The binder covers a patch of strands and loops on a cupin 2 conserved barrel domain protein from Methanosphaerula palustris, where hydrophobic side chains lie among charged ones. The binder is an antibody Fv.

Target: MIYDTATSPYIRVMDNSLLCELIHPGKTQDDIKIRYRLAHVFVLKGESTLPRLLKNSAEVYYMIRGQGLMHIDEQADSIDAGQAVVIPAGSVQFISNTGEKDLEFLAIVDPMWDKADEICIPCNR

Starting design: VH: QVQLKQSGPGLVQPGGSLSITCTVSGFSLTNYYVHWVRQSPGKGLEWLGVIEDDGDTDYNTPFTSRLSINKDNSKSQVFFKMNSLQSNDTAIYYCARGGSGNPLLLSYWGQGTLVTVSA VL: DIQMTQSPVILSVSPGERVSFSCRASQSIEEFLHWYQQRTNGSPRLLIKYVNILMSGIPSRFSGSGSGTDFTLSINSVESEDIADYYCQQTYEDHVTFGAGTKLELK

Modelled complex:
């Protein structure tokens, strides 16, 4: 099975990122044994994602291009291409694009992303 | 090592003014909200207002006419001023820092300042 | 503003007992409900966020439940260090409101 960003839409999602969902085991007819959701994500120059948490799923970002400031609960750390970050279940998180180009990364949600698991926090930081 | 350290008076005459300075360390006031909350017998915790990272303020409705919150980012200080105090303003006053993801969650608190309004 | 009503005003328990604290909102606040603990000589501290997510360092004997308008904080086996005032707080609206608190005391 090959999943391709060229044939899957990018959608501006609730956290203000541009997201292309490549693999979601619960949304495909294919019998895949993977339990996580894989998406390809952009955060445009000058933008940040909105704070959110997943109650029961962890999230992994793997940075492909650009520079960001990764916020997890009360900690913030810079993150660059080639680095990965684990966001534990229950942690409030958002990522800011601090670079001169669009921030590009893979986002893995394990177990697979479920709308009912997500709390989107409407407040500004 | 986030800390909020409070100063200010302990005794105010009726009709007088209250000033408390909250000095912060371990974070920048340009990145976080600072809230003020008081605690009096019978009322528990009462939110008074907030100064945002950009300096904008929002006050709880009963206090809008007599409350002023300001800050000096370079000195890491937040200034709380309240006028026209009466006996029912006797309380412990706290400054507290909002969270990075939810600025309305009060993750770190100052030690409190007991303020007594006496005749 | 959203009114937060806590009950009872006082809970008197023996060590080792299970205890529950009630918090009710005047309108739905979804899961934007948080709990604070305040010991008699201390400042409040955030105990539980978003109904049931324990803050780092909070013992697993604490738990939270509920959604919408009705919320519960529970301690499954009370210890002496748990003697404190407990407050609920909503962050659904920009003007934060707290409940009036419930005092936990030993019999």
């Amino acid at each position: 099975m090959i999943y391709d960003t060229a044939t899957s839409p990018y959608i501006r999602v609730m956290d203000n990122s541009l997201l292309c969902e490549l693999i979601h085991p619960g949304k495909t007819q294919d019998d895949i044994k993977i339990r996580y959701r894989l998406a390809h994500v952009f955060v445009l120059k000058g933008e940040s994602t909105l704070p959110r948490l997943l109650k029961n799923s962890a999230e992994v970002y793997y940075m492909i291009r650009g520079q960001g400031l990764m916020h997890i609960d009360e900690q913030a750390d810079s993150i660059d291409a080639g680095q990965a970050v684990v966001i534990p279940a229950g942690s409030v998180q958002f990522i800011s694009n601090t670079g001169e180009k669009d921030l590009e990364f893979l986002a893995i949600v394990d177990p697979m992303w479920d709308k009912a698991d997500e709390i989107c926090i409407p407040c500004n930081r | 090592q986030v800390q909020l350290k409070q100063s200010g008076p302990g005794l105010v005459q009726p009709g007088g003014s209250l000033s408390i300075t909250c000095t912060v360390s371990g974070f920048s006031l340009t990145n976080y909200y600072v809230h003020w909350v008081r605690q009096s017998p019978g009322k528990g915790l009462e939110w008074l207002g907030v100064i945002e990272d950009d300096g904008d303020t929002d006050y709880n409705t009963p206090f809008t006419s007599r409350l002023s919150i300001n800050k000096d980012n370079s000195k890491s200080q937040v200034f709380f001023k309240m006028n026209s105090l009466q006996s029912n303003d006797t309380a412990i006053y706290y400054c507290a820092r909002g969270g990075s993801g939810n600025p309305l969650l009060l993750s770190y608190w100052g030690q409190g300042t007991l303020v007594t309004v006496s005749a | 503003d959203i009114q937060m009503t806590q009950s009872p005003v006082i809970l008197s328990v023996s060590p080792g007992e299970r205890v529950s604290f009630s918090c009710r909102a005047s309108q739905s606040i979804e899961e934007f409900l948080h709990w604070y603990q305040q010991r008699t000589n201390g400042s409040p501290r955030l105990l539980i966020k978003y109904v049931n997510i324990l803050m780092s360092g909070i013992p697993s004997r604490f738990s939270g439940s509920g959604s919408g308008t009705d919320f519960t904080l529970s301690i499954n086996s009370v210890e002496s260090e748990d003697i404190a005032d407990y407050y609920c707080q909503q962050t659904y609206e920009d003007h934060v409101t707290f409940g009036a608190g419930t005092k936990l005391e030993l019999k």

Structures and outcomes here are all computed, and none has been tested by experiment. Residues are numbered sequentially along each chain, not by an antibody scheme. Those marked heavy or light are the binder's. Each mutant is made from the incumbent, the best design so far, and compared with it.

## Mutant 1

The starting design has no reliable pose, so its contacts are unknown. Do heavy G98L and G99L in CDR-H3, with light E31A in CDR-L1, improve, impair or maintain binding?

Result: They likely impair it. The pose stays uncertain, so no contact explains the decline.

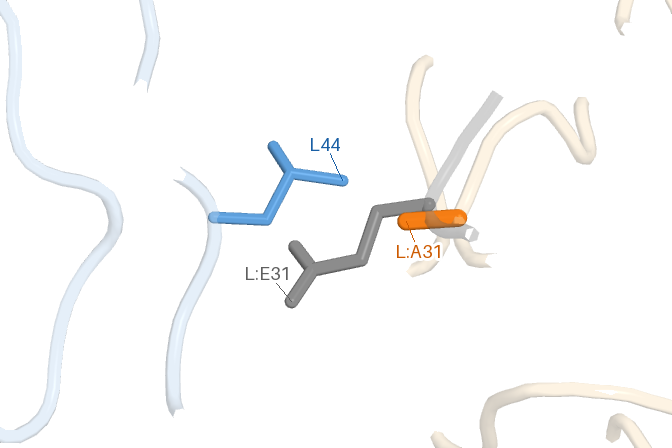
Light E31A near target L44, with the old binder laid onto the new pose: old side chain gray, new orange, target blue. The close-ups each come from a single predicted structure, whose polar contacts are dashed; the discussion ignores those that don't recur across predictions.

## Mutant 2

Heavy Y33 in CDR-H1 and heavy S100 in CDR-H3 likewise have no known contacts. After heavy Y33D and S100P, how well does the antibody bind?

Result: Probably far better, and this becomes the incumbent. A pose emerges with heavy P100 against target D73 and E74, while heavy D33 makes no lasting contact. Proline may stiffen the loop usefully, but either substitution could be responsible.

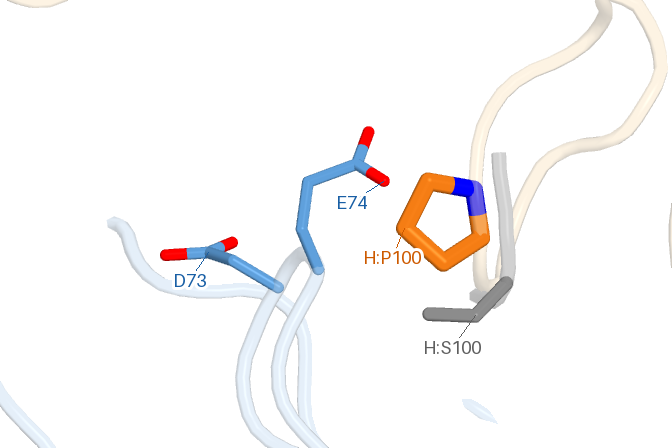
Heavy S100P beside target D73 and E74.

## Mutant 3

Heavy S107 in CDR-H3 has no regular partner on the target. If built, would heavy S107K beat the incumbent?

Result: Most likely yes, by a wide margin, and it is carried forward. The lysine only grazes target E74. That hardly explains so large a gain, though a positive charge may suit this acidic loop.

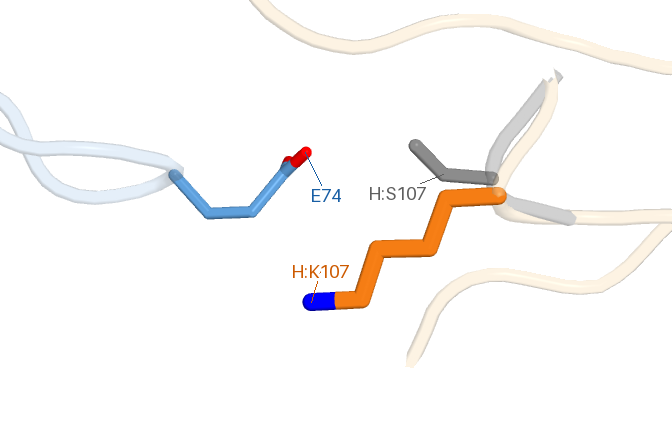
Heavy S107K near target E74.

## Mutant 4

Heavy P100 rests on target D73 and E74. Light Y50, in CDR-L2, packs against target L53, I119 and I121, and its backbone hydrogen-bonds to target K55. How would heavy P100I with light Y50K change engagement?

Result: Predicted engagement weakens sharply, and no dependable pose remains. Lysine probably suits that hydrophobic cluster poorly, although losing the proline may also matter.

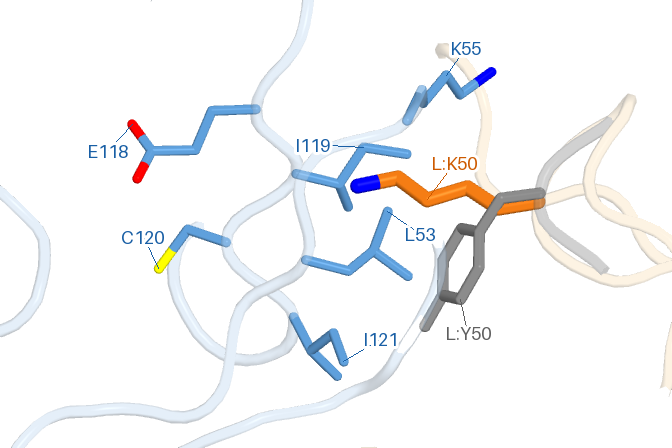
Light Y50K laid onto the earlier pose, near target L53, K55, I119 and I121.

## Mutant 5

Light Y50 still covers target L53, I119 and I121. Does light Y50T alone improve, impair or maintain binding?

Result: It likely impairs binding severely, and the pose becomes uncertain. Threonine is presumably too small to cover the surface that the ring spans.

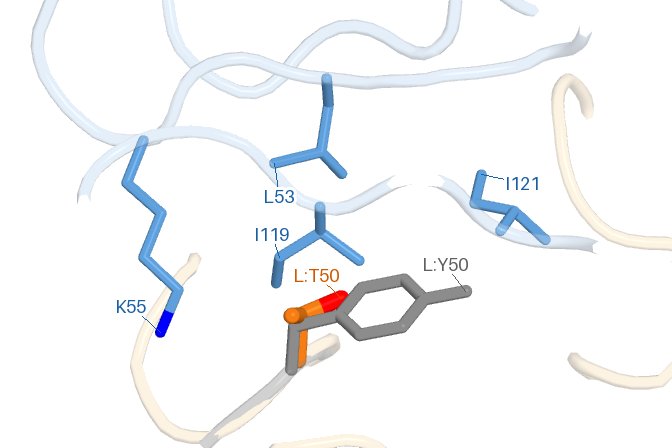
Light Y50T laid onto the earlier pose, near target L53, K55, I119 and I121.

## Mutant 6

Heavy N102 in CDR-H3 lies against target I121. Heavy L106 in the same loop and light E93 in CDR-L3 make no consistent contact. After heavy N102D, heavy L106F and light E93S, how well does the antibody bind?

Result: Probably better, and all three are kept. Heavy D102 stays on target I121, and the other two still lack partners. Target R125 loses a salt bridge to light D94, but gains packing from light F32 and Y92 and a hydrogen bond from the latter's backbone. This rearrangement may explain the gain, which cannot be assigned to one substitution.

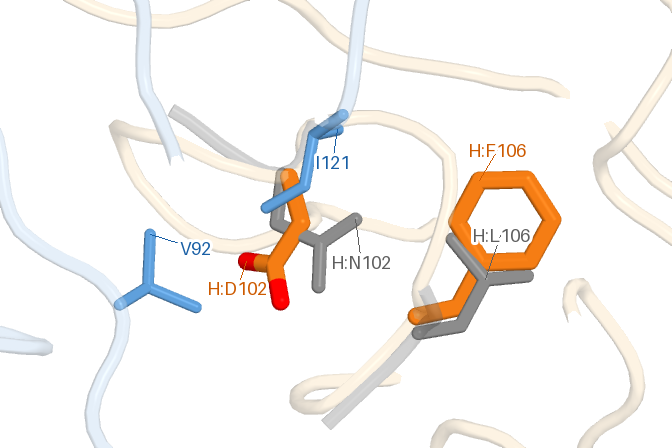
Heavy N102D and L106F, with target V92 and I121.

## Mutant 7

Heavy D102 and light Y50 both touch target I121, the tyrosine also covering target L53 and I119. Would heavy D102I with light Y50L beat the incumbent?

Result: Probably not; it falls far short, with no trustworthy pose. Hydrophobicity alone may not replace a flat ring, but the heavy substitution could share the blame.

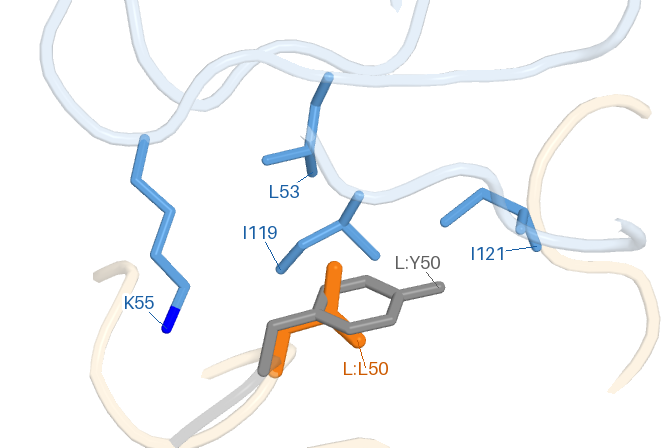
Light Y50L with target L53, K55, I119 and I121.

## Mutant 8

In CDR-H3, heavy R97 forms a salt bridge with target E74, heavy Y108 brushes that glutamate, and heavy D102 meets target I121. How would heavy R97Q, D102Y and Y108W change engagement?

Result: Predicted engagement weakens greatly. Heavy Q97 and W108 make no stable contact, and heavy P100 leaves target E74. Heavy Y102 shifts to target D73 and E74, hydrogen-bonding to the latter, while heavy Y32 bonds to that glutamate's backbone. These additions apparently cannot repay the lost salt bridge and packing.

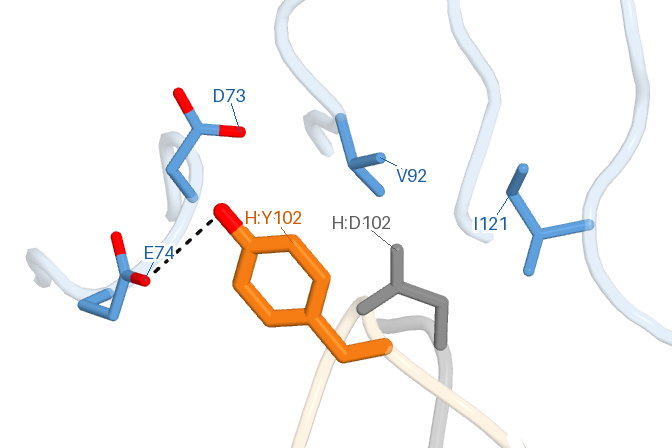
Heavy D102Y with target D73, E74, V92 and I121.

## Mutant 9

Light Y92 in CDR-L3 packs against target R125 and hydrogen-bonds to it through its own backbone. Does light Y92F improve, impair or maintain binding?

Result: It likely maintains binding, and the incumbent stays. Phenylalanine keeps both interactions, suggesting that the hydroxyl is dispensable.

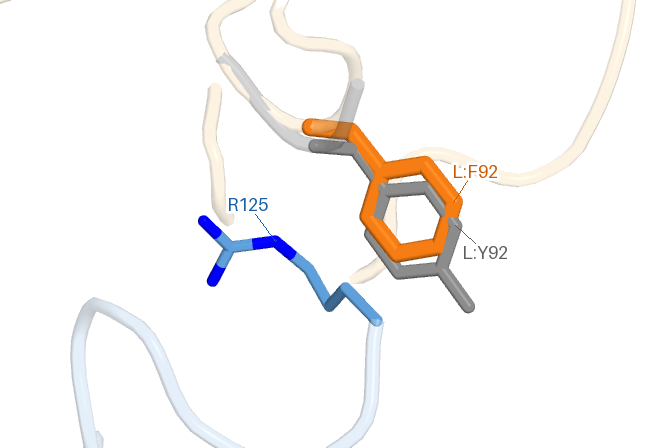
Light Y92F beside target R125.

## Mutant 10

Heavy P100 now rests on target E74 and F94. Light F32 in CDR-L1 covers target I119, I121 and R125, and light T91 in CDR-L3 just reaches that arginine. After heavy P100K, light F32E and light T91W, how well does the antibody bind?

Result: Probably far less well, with no settled pose. Charges replacing two nonpolar contacts could be costly, as could crowding by tryptophan; these effects cannot be separated.

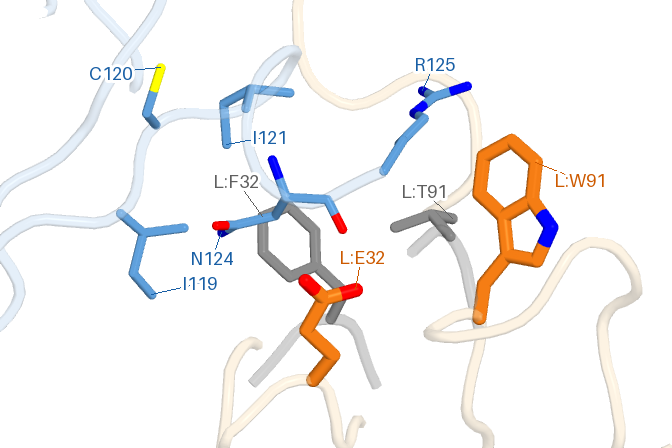
Light F32E and T91W with target I119, I121 and R125.

## Mutant 11

Heavy Y32 in CDR-H1 skims target E74, and light N52 in CDR-L2 hydrogen-bonds to target K55. Would heavy Y32K with light N52Q beat the incumbent?

Result: Probably not; it falls well short and has no clear pose. The longer amide may miss its hydrogen bond, or the heavy ring may support neighboring loops.

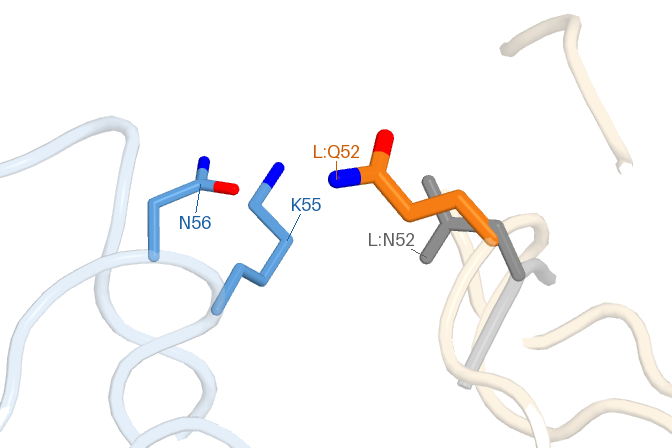
Light N52Q near target K55 and N56.

## Mutant 12

Heavy P100 sits against target E74 and F94, and heavy K107 lightly touches E74. How would restoring both serines, with heavy P100S and K107S, change engagement?

Result: Predicted engagement weakens, though a pose survives. The backbone of heavy S100 hydrogen-bonds to target E74, and heavy Y32 also bonds to it, but heavy S107 makes no lasting contact. Heavy D102 comes close to that glutamate, and light K49 loses its hydrogen bond to the backbone of target G90. Lost packing and repulsion between the acids may outweigh the new bonds.

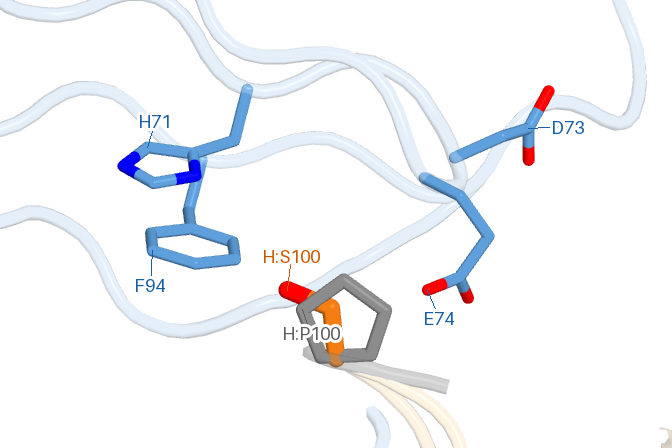
Heavy P100S with target H71, D73, E74 and F94.

## Mutant 13

Heavy G99 in CDR-H3 makes only glancing contact with target E74. Does heavy G99P improve, impair or maintain binding?

Result: It likely maintains binding and is not adopted. Proline's contact is equally faint. Heavy Y108 gains a hydrogen bond to target E74 while light F32 leaves target I121, changes that may cancel.

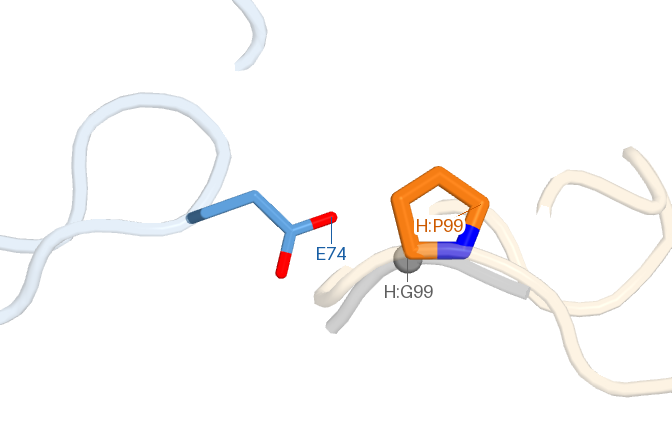
Heavy G99P near target E74.

## Mutant 14

Heavy Y108 grazes target E74, while light I53 in CDR-L2 nestles against target L53, K55 and G90. After heavy Y108A and light I53W, how well does the antibody bind?

Result: Probably much less well, and the pose is no longer reliable. Tryptophan may be too bulky here, or alanine may leave CDR-H3 unsupported.

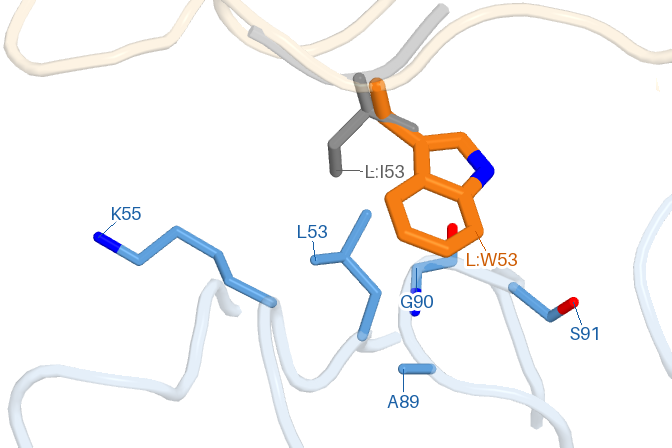
Light I53W with target L53, K55 and G90.

## Mutant 15

Light Y50 spans target L53, I119 and I121, beside target K55. Would light Y50D beat the incumbent?

Result: Probably not; it falls far short, without a credible pose. Despite the nearby lysine, aspartate presumably fails to cover the hydrophobic cluster, consistent with the other replacements here.

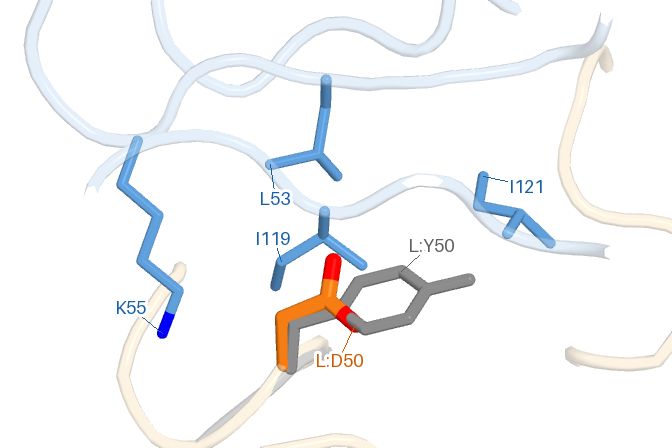
Light Y50D laid onto the earlier pose, near target L53, K55, I119 and I121.

## The overall best

Mutant 6 is the best design, with a confident modelled interface and far better predicted binding than the start. It carries heavy Y33D, S100P, N102D, L106F and S107K, plus light E93S.

Final design: VH: QVQLKQSGPGLVQPGGSLSITCTVSGFSLTNYDVHWVRQSPGKGLEWLGVIEDDGDTDYNTPFTSRLSINKDNSKSQVFFKMNSLQSNDTAIYYCARGGPGDPLLFKYWGQGTLVTVSA VL: DIQMTQSPVILSVSPGERVSFSCRASQSIEEFLHWYQQRTNGSPRLLIKYVNILMSGIPSRFSGSGSGTDFTLSINSVESEDIADYYCQQTYSDHVTFGAGTKLELK

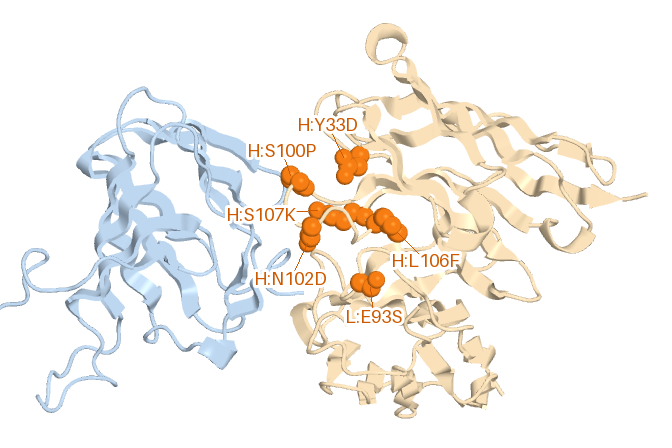
The final complex, target pale blue and binder pale orange, with side chains that differ from the start as orange spheres.

## What this target wants

The predictions favor aromatic cover over target L53, I119 and I121. Light Y50 has the clearest support, since threonine or aspartate alone undoes the pose. Light F32 extends that cover to target R125, where either tyrosine or phenylalanine serves at light 92. Light I53 and heavy D102 add packing.

At target D73 and E74, the predictions favor positive charge: salt bridges from light framework K49 and heavy R97, respectively, with heavy K107 nearby and heavy P100 packed against target E74 and F94. Target K55 pairs with acidic light E31 and the amide of light N52.

The models argue against small or charged replacements for light Y50. Less certainly, because the substitutions came in groups, they disfavor removing heavy R97 or P100, putting a charge at light 32, and enlarging light 52 or 53.